Student: A tyrosine flanked by two glutamates sits on the strands of our target, a DUF2442 domain-containing protein from Spirosomataceae. The binder is a nanobody, numbered sequentially rather than by an antibody scheme.

Target: MTFPAITSVGGLGKYKLYITFADGVEGEVDLKHLADRGVFKIWEEQDIFDKVYIDPDTKSIAWNEQIDLCPDTFYLELRKMTFQEWQQQTNSYAYH

Starting nanobody: QVQLVESGGGLVQAGGSLRLSCAASGFISGINMVAWYRQAPGKEREWVAAIVIRNGYTRYADSVKGRFTISRDNAKNTVYLQMNSLKPEDTAVYYCNVLYRDGGRPSENYWGQGTQVTVSA

Folding the sequences together gives this model.
């Protein structure tokens, strides 16, 4: 099972990102639901949300060494799919 | 690889207008998104507006919605920030930020040197 790789990420103000994937899927995702939770409070406390980058080793969406997110959930959001729908579509192709 | 030139800053009375430009040159085909930031003396840098170059998708900070408009002219490789109904709190150095996509590597950010906007009461 492989999701397309993230190829770019940029800030669209608090707490939105514009994300592009290798297969051409792109769009805005809204992270406001995370902003007052746990480690993500640092976005406001240190004003770093707009300093988002792609970790070159893990290919995660990151703000520092300690705070990152897996992009696969956002790929599914942009495709308007559940994980199960993605898994069924991907795993049924002939190359398996 | 990408050079950025901001322009259009100046002194203006409250209620006035200015148009900022961010002109890009060099290897420009990888430019994905352009944003404007601003920084007032003694304050942290603040995101103002952004535009996605491929499709024109835009977003604005709440403090500038309805007053500022970001736009692009792809033929001139230039992004504009039209600032209307300016207020003294808009006084800041305005920076252009370019998100540049390197095909085989994660994207990178490039910054201009900034242009001063001063709004007098």
């Amino acid at each position: 099972m492989t999701f397309p790789a993230i190829t770019s990420v940029g800030g669209l103000g608090k707490y939105k990102l514009y994300i592009t994937f290798a297969d051409g899927v792109e769009g805005e995702v809204d992270l406001k639901h995370l902003a007052d939770r746990g480690v993500f409070k640092i976005w406001e406390e240190q004003d770093i949300f707009d300093k988002v980058y792609i970790d070159p080793d893990t290919k995660s969406i990151a703000w520092n060494e300690q705070i990152d997110l897996c992009p696969d959930t956002f790929y599914l959001e942009l495709r308007k799919m559940t994980f199960q729908e993605w898994q069924q579509q991907t795993n049924s192709y002939a190359y398996h | 690889q990408v050079q950025l030139v901001e322009s259009g800053g100046g002194l203006v009375q409250a209620g006035g207008s200015l148009r900022l430009s961010c002109a890009a040159s060099g290897f420009i085909s990888g430019i994905n998104m352009v944003a404007w930031y601003r920084q007032a003396p003694g304050k942290e840098r603040e995101w103002v507006a952004a535009i996605v170059i491929r499709n024109g998708y835009t977003r604005y900070a709440d403090s500038v919605k309805g007053r500022f408009t970001i736009s692009r002219d792809n033929a001139k490789n230039t992004v504009y920030l039209q600032m209307n109904s300016l207020k003294p709190e808009d006084t800041a150095v305005y920076y252009c930020n370019v998100l540049y996509r390197d095909g085989g590597r994660p994207s990178e950010n490039y910054w201009g040197q900034g242009t001063q906007v001063t709004v007098s009461a």

How do they meet?

Tutor: Structures and outcomes here are computed, not measured, with each effect found by comparing how predicted interfaces score. That tyrosine, Tyr18, faces the binder's CDR2 loop along with Glu26 and Glu28. CDR1 lies over the target's Ser8, Gly10 and Leu12, while CDR3 reaches its Ile54.

Student: The first trial is V52Y, where the binder's valine rests against target Tyr18. What happens?

Tutor: Predicted affinity is far lower, and no reliable pose emerges. A second aromatic ring probably lacks room there.

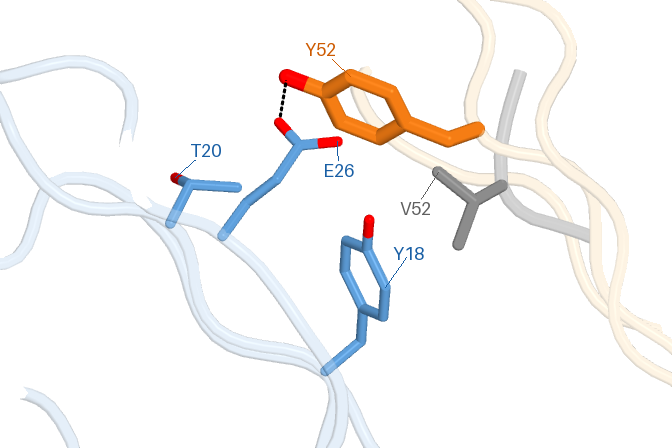
V52Y beside target Tyr18, Thr20 and Glu26, with the old side chain gray, the new one orange and target residues blue. In every panel, a dashed line is a polar contact in that particular model; a bond that most other predictions lack is treated as absent in the text.

Student: What about N32T in CDR1? The asparagine hydrogen-bonds to target Ser8.

Tutor: The modelled interaction gets stronger, making this the current lead. Threonine only grazes Ser8, so the contacts don't explain the gain.

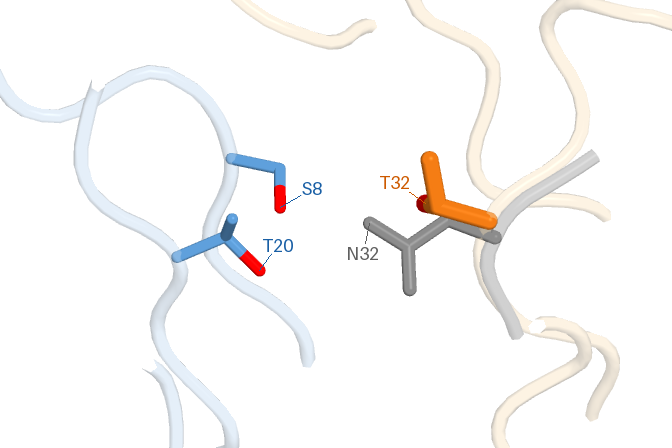
N32T near target Ser8 and Thr20.

Student: R59E reverses a CDR2 charge. The arginine touches target Leu12 and forms a salt bridge with Glu28, but lies near the positive Lys16.

Tutor: It is far inferior by the score. The pose shifts, and glutamate pairs with target Lys14 and Lys16, while binder Asp62 also pairs with Lys14. Repulsion from Glu28 may push the binder into a poorer arrangement despite those new salt bridges.

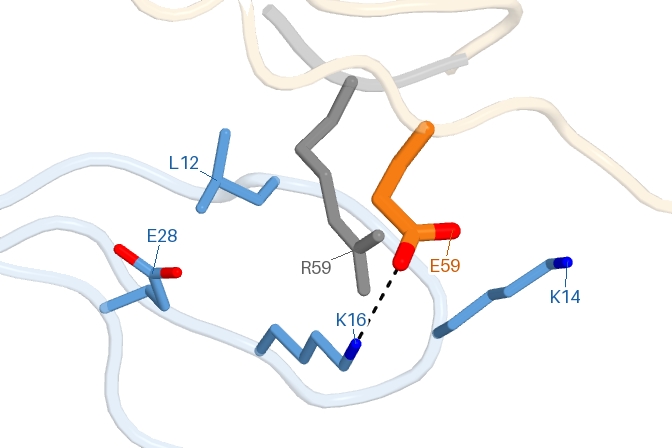
R59E among target Leu12, Lys14, Lys16 and Glu28.

Student: And N55D? This CDR2 asparagine hydrogen-bonds to target Tyr18.

Tutor: Predicted affinity decreases sharply, leaving the binder's placement uncertain. Aspartate has a similar shape, but it loses the amide's hydrogen-bond donor and brings negative charge near target Glu26. Either could be responsible.

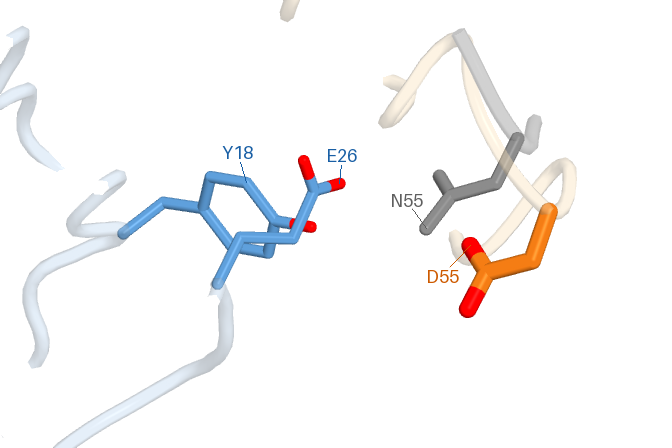
N55D beside target Tyr18 and Glu26.

Student: N55P replaces the same partner of Tyr18 with proline. How does that go?

Tutor: The modelled interaction gets weaker. Proline makes no lasting contact, binder Arg54 loses its salt bridge to target Glu26, and binder Met33 leaves Tyr18. Besides removing the hydrogen bond, the rigid ring may distort the loop.

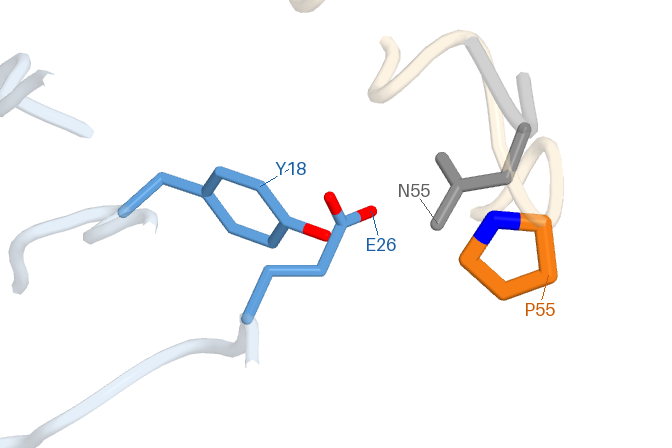
N55P near target Tyr18 and Glu26.

Student: Y57I changes a CDR2 tyrosine that lies against target Tyr18 and Glu28, hydrogen-bonding to the latter.

Tutor: That variant is less likely to bind, by the model. Isoleucine holds neither residue, and new contacts elsewhere don't compensate. It probably lacks the reach, and it has no hydroxyl to offer the carboxylate.

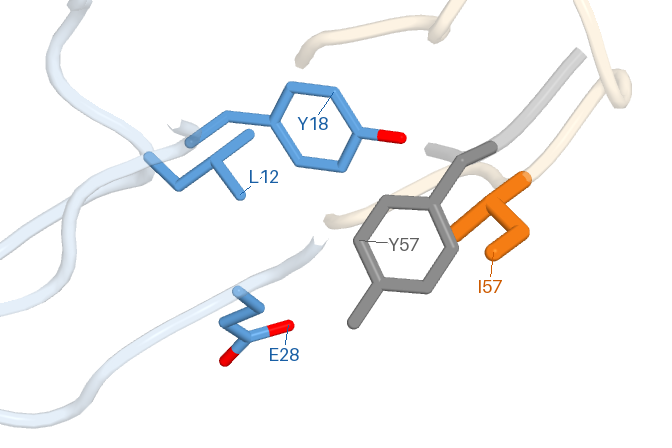
Y57I with target Leu12, Tyr18 and Glu28.

Student: What does V52H do to the binder's valine contact with Tyr18?

Tutor: Predicted affinity is much lower, with no dependable pose. Histidine and tyrosine both put a ring here, which suggests that the space suits only something small.

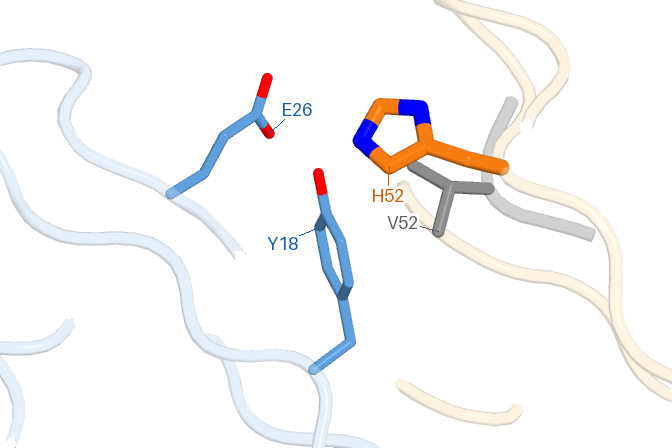
V52H, laid onto the earlier design's pose, near target Tyr18 and Glu26.

Student: In CDR3, L99N replaces a leucine that skims target Ser8, Val9 and Gly10.

Tutor: Predicted affinity increases, and the mutation joins N32T in the current lead. Asparagine hydrogen-bonds to the backbone of Val9. An amide plausibly suits that strand's exposed polar groups better than a loosely fitting leucine does.

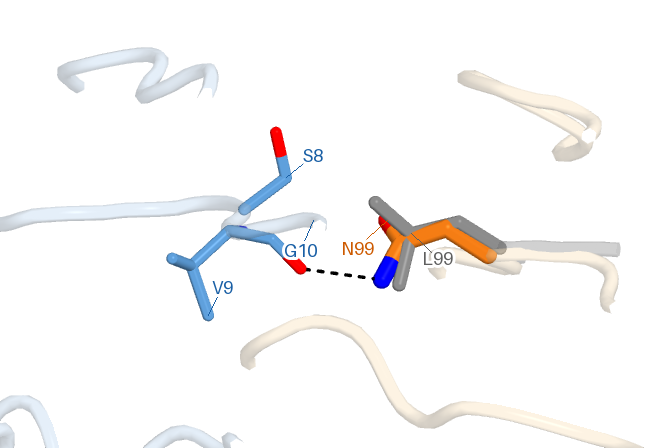
L99N alongside target Ser8, Val9 and Gly10.

Student: N55A trims the asparagine bonded to target Tyr18 down to a methyl group. What follows?

Tutor: It is inferior by the score. Alanine just brushes target Tyr18 and Glu26, and binder Arg59 slips off target Leu12. The missing hydrogen bond is the likely cost.

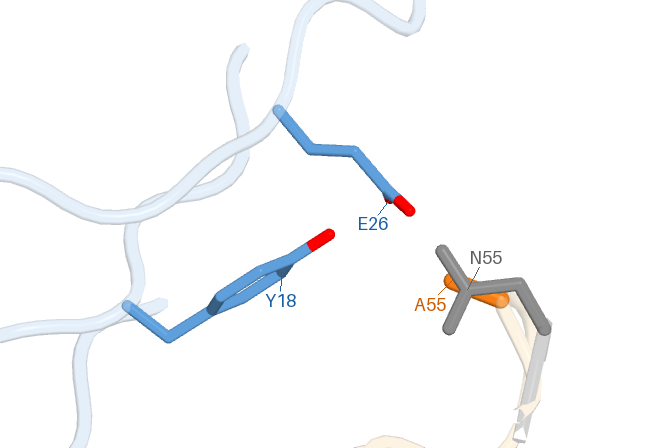
N55A next to target Tyr18 and Glu26.

Student: And T32L, where the binder's threonine lightly touches target Ser8?

Tutor: Predicted affinity decreases. Leucine touches Ser8 just as lightly, so the contacts offer no clear reason. The compact threonine may simply suit the loop better.

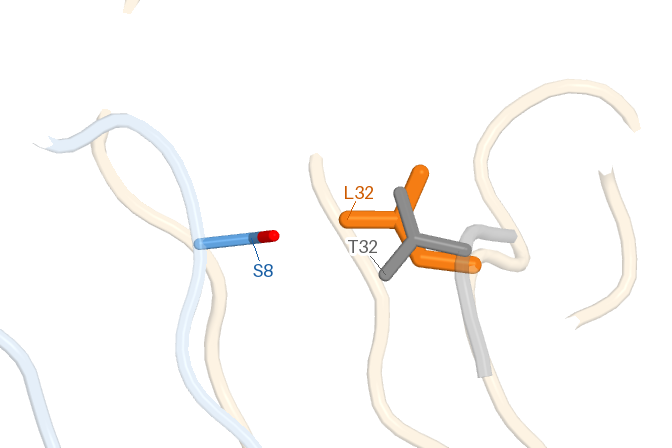
T32L beside target Ser8.

Student: N109S shortens a CDR3 asparagine that hydrogen-bonds to the backbone of the target's own Val52.

Tutor: This is superior by the score and is carried into the current lead. Serine has no consistent target contact, but binder Tyr37 gains a hydrogen bond to target Asp50. Binder Glu44 also eases away from the target's Glu44 and stops pressing on its Asp47. The benefit may therefore be indirect, through better seating of the framework.

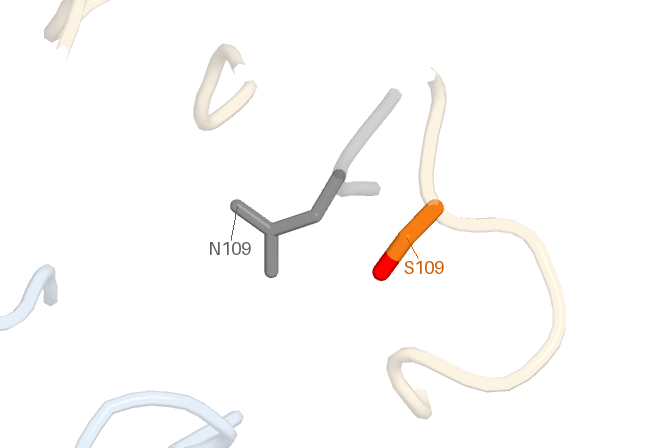
N109S, with the old binder laid onto the new pose and no target residue close enough to draw.

Student: G103S adds a side chain to a CDR3 glycine that grazes target Tyr53 and Ile54.

Tutor: Predicted affinity is about the same, so glycine stays. The serine's backbone hydrogen-bonds to that of Ile54, but an added bond need not bring a net gain.

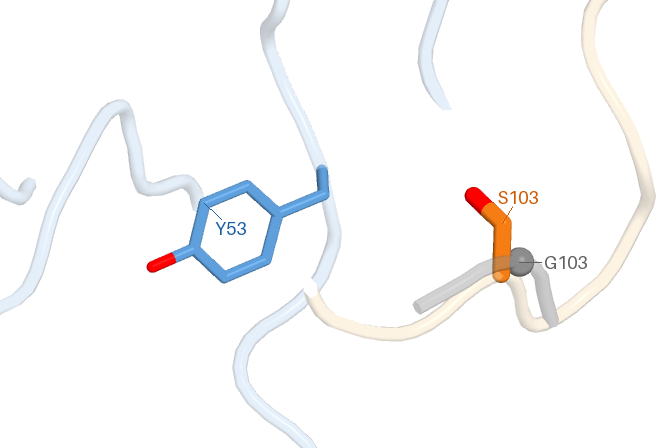
G103S near target Tyr53.

Student: How about N55M, exchanging the amide bonded to target Tyr18 for methionine?

Tutor: The modelled interaction gets much weaker, and no convincing pose is found. A long, nonpolar side chain probably crowds this spot while failing to replace the hydrogen bond.

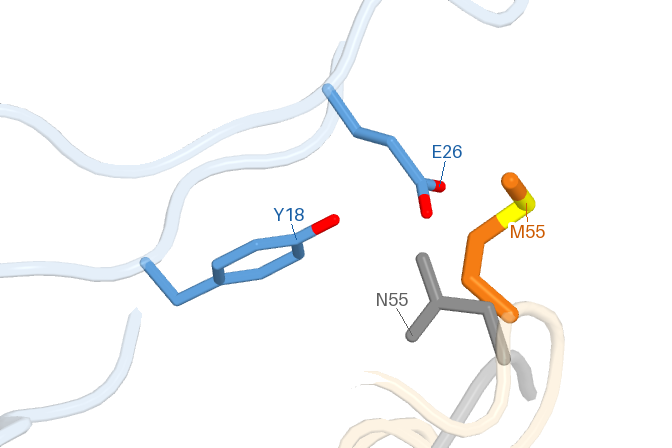
N55M with target Tyr18 and Glu26.

Student: R101K alters a CDR3 arginine in faint contact with target Thr7 and Ser8.

Tutor: The two are about level by the score, and arginine remains. Lysine settles against Thr7. Either long, positive side chain seems adequate here.

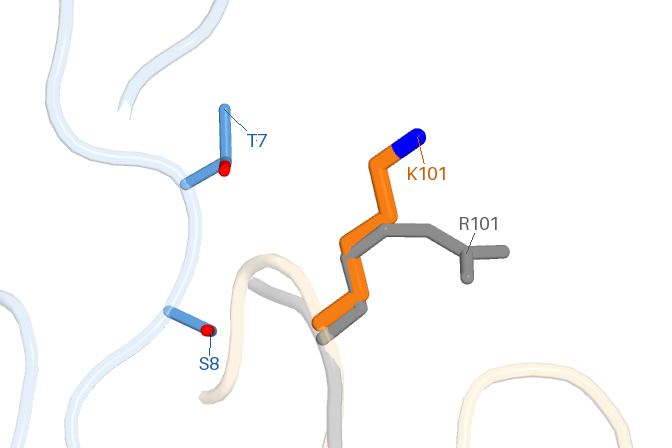
R101K beside target Thr7 and Ser8.

Student: Next door, D102N neutralizes an aspartate whose backbone hydrogen-bonds to the backbone of target Thr7.

Tutor: Predicted affinity hardly moves, and the mutation is not kept. The bond persists, presumably because it involves no side-chain atoms.

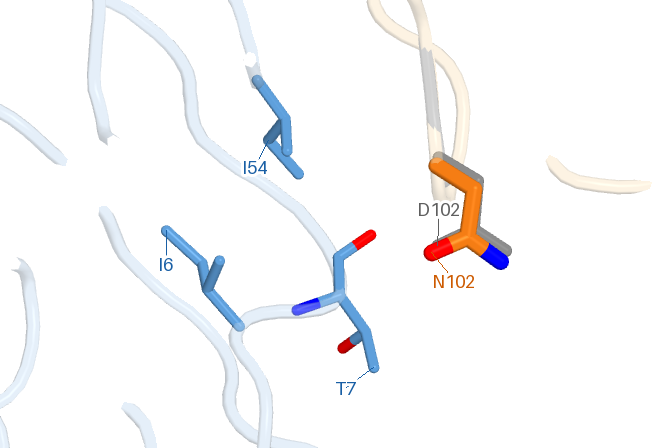
D102N near target Ile6, Thr7 and Ile54.

Student: What of N99I? In the current lead, that asparagine only skims target Val9 and Gly10.

Tutor: The variant is about as likely to bind, by the model, so asparagine stays. Isoleucine rests on Gly10 and binder Thr32 bonds to target Ser8, but the backbone bond to target Thr7 is among the losses. These changes may cancel. Since isoleucine matches asparagine, polarity alone is unlikely to explain the earlier gain over leucine.

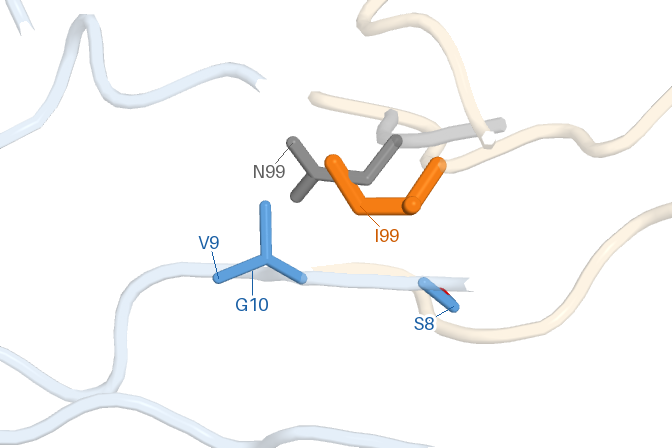
N99I alongside target Ser8, Val9 and Gly10.

Student: Y57H puts a different ring where the binder's tyrosine contacts target Tyr18 and hydrogen-bonds to Glu28.

Tutor: Predicted affinity decreases greatly. The pose shifts, histidine finds no stable partner, and binder Asn55 and Tyr37 lose their hydrogen bonds to the target. Together with the isoleucine result, this suggests that tyrosine's length and hydroxyl help anchor CDR2.

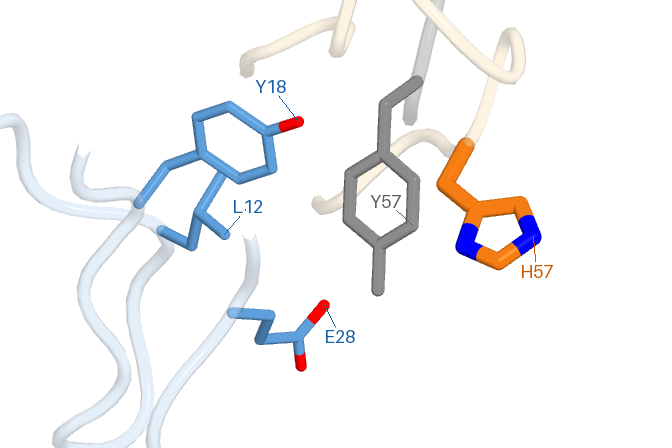
Y57H among target Leu12, Tyr18 and Glu28.

Student: A50V enlarges a CDR2 alanine that just reaches target Gly11 and Leu12.

Tutor: It is far less likely to bind, by the model. Valine does press against Leu12, but binder Arg59 loses its contact there, and binder Tyr57 and Arg105 lose packing against target Glu28 and Tyr53, respectively. The added bulk may wedge the surfaces apart.

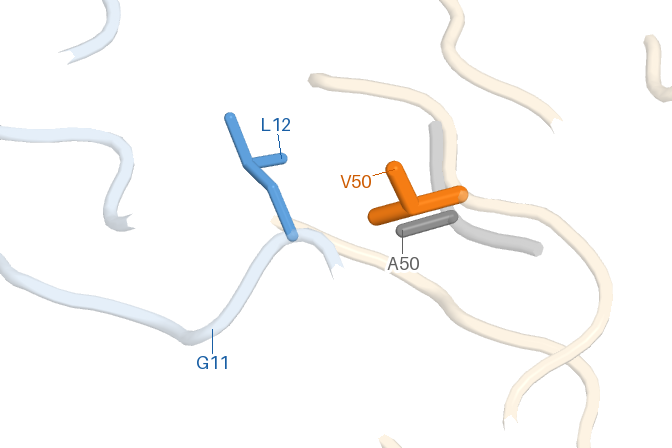
A50V beside target Gly11 and Leu12.

Student: Which design comes out best overall?

Tutor: The one carrying N32T, L99N and N109S. Its predicted affinity is far higher than the starting nanobody's, though confidence in its modelled interface is only moderate.

Final nanobody: QVQLVESGGGLVQAGGSLRLSCAASGFISGITMVAWYRQAPGKEREWVAAIVIRNGYTRYADSVKGRFTISRDNAKNTVYLQMNSLKPEDTAVYYCNVNYRDGGRPSESYWGQGTQVTVSA

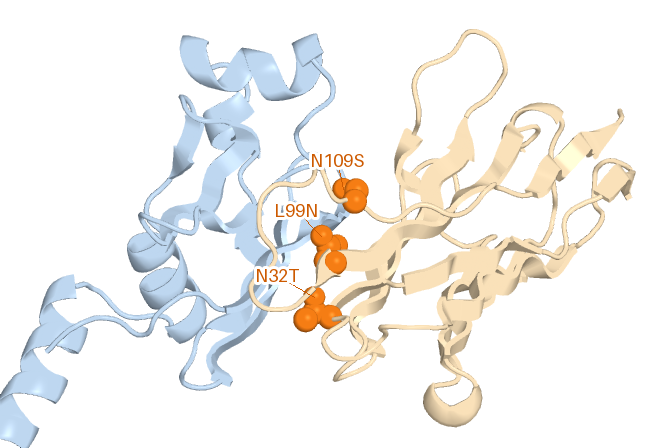
The final complex, with the target pale blue, the binder pale orange and the side chains changed by N32T, L99N and N109S as orange spheres.

Student: So what does this target want from a binder?

Tutor: The predictions favor a closely fitted CDR2 around target Tyr18 and its neighboring glutamates. On the binder, that means small side chains at Ala50 and Val52, a neutral amide at Asn55 to bond with Tyr18, and Tyr57's ring and hydroxyl reaching Glu28. Positive Arg59 pairs with Glu28, and Arg54 with Glu26, although no trial varies Arg54.

Around that core, binder Met33 and Trp47 cover target Leu12, binder Tyr37 and Arg45 hold target Asp50, and binder Arg105 and Pro106 meet target Tyr53. These contacts also go untested by mutation. Elsewhere on the binder, the predictions favor compact threonine at 32, serine at 109 and asparagine or isoleucine at 99, and they tolerate conservative changes at 101 to 103.

They disfavor extra bulk at 50 or 52, negative charge at 55 or 59, and every replacement tried for Asn55 or Tyr57. A new contact is worth little if it displaces those already in place.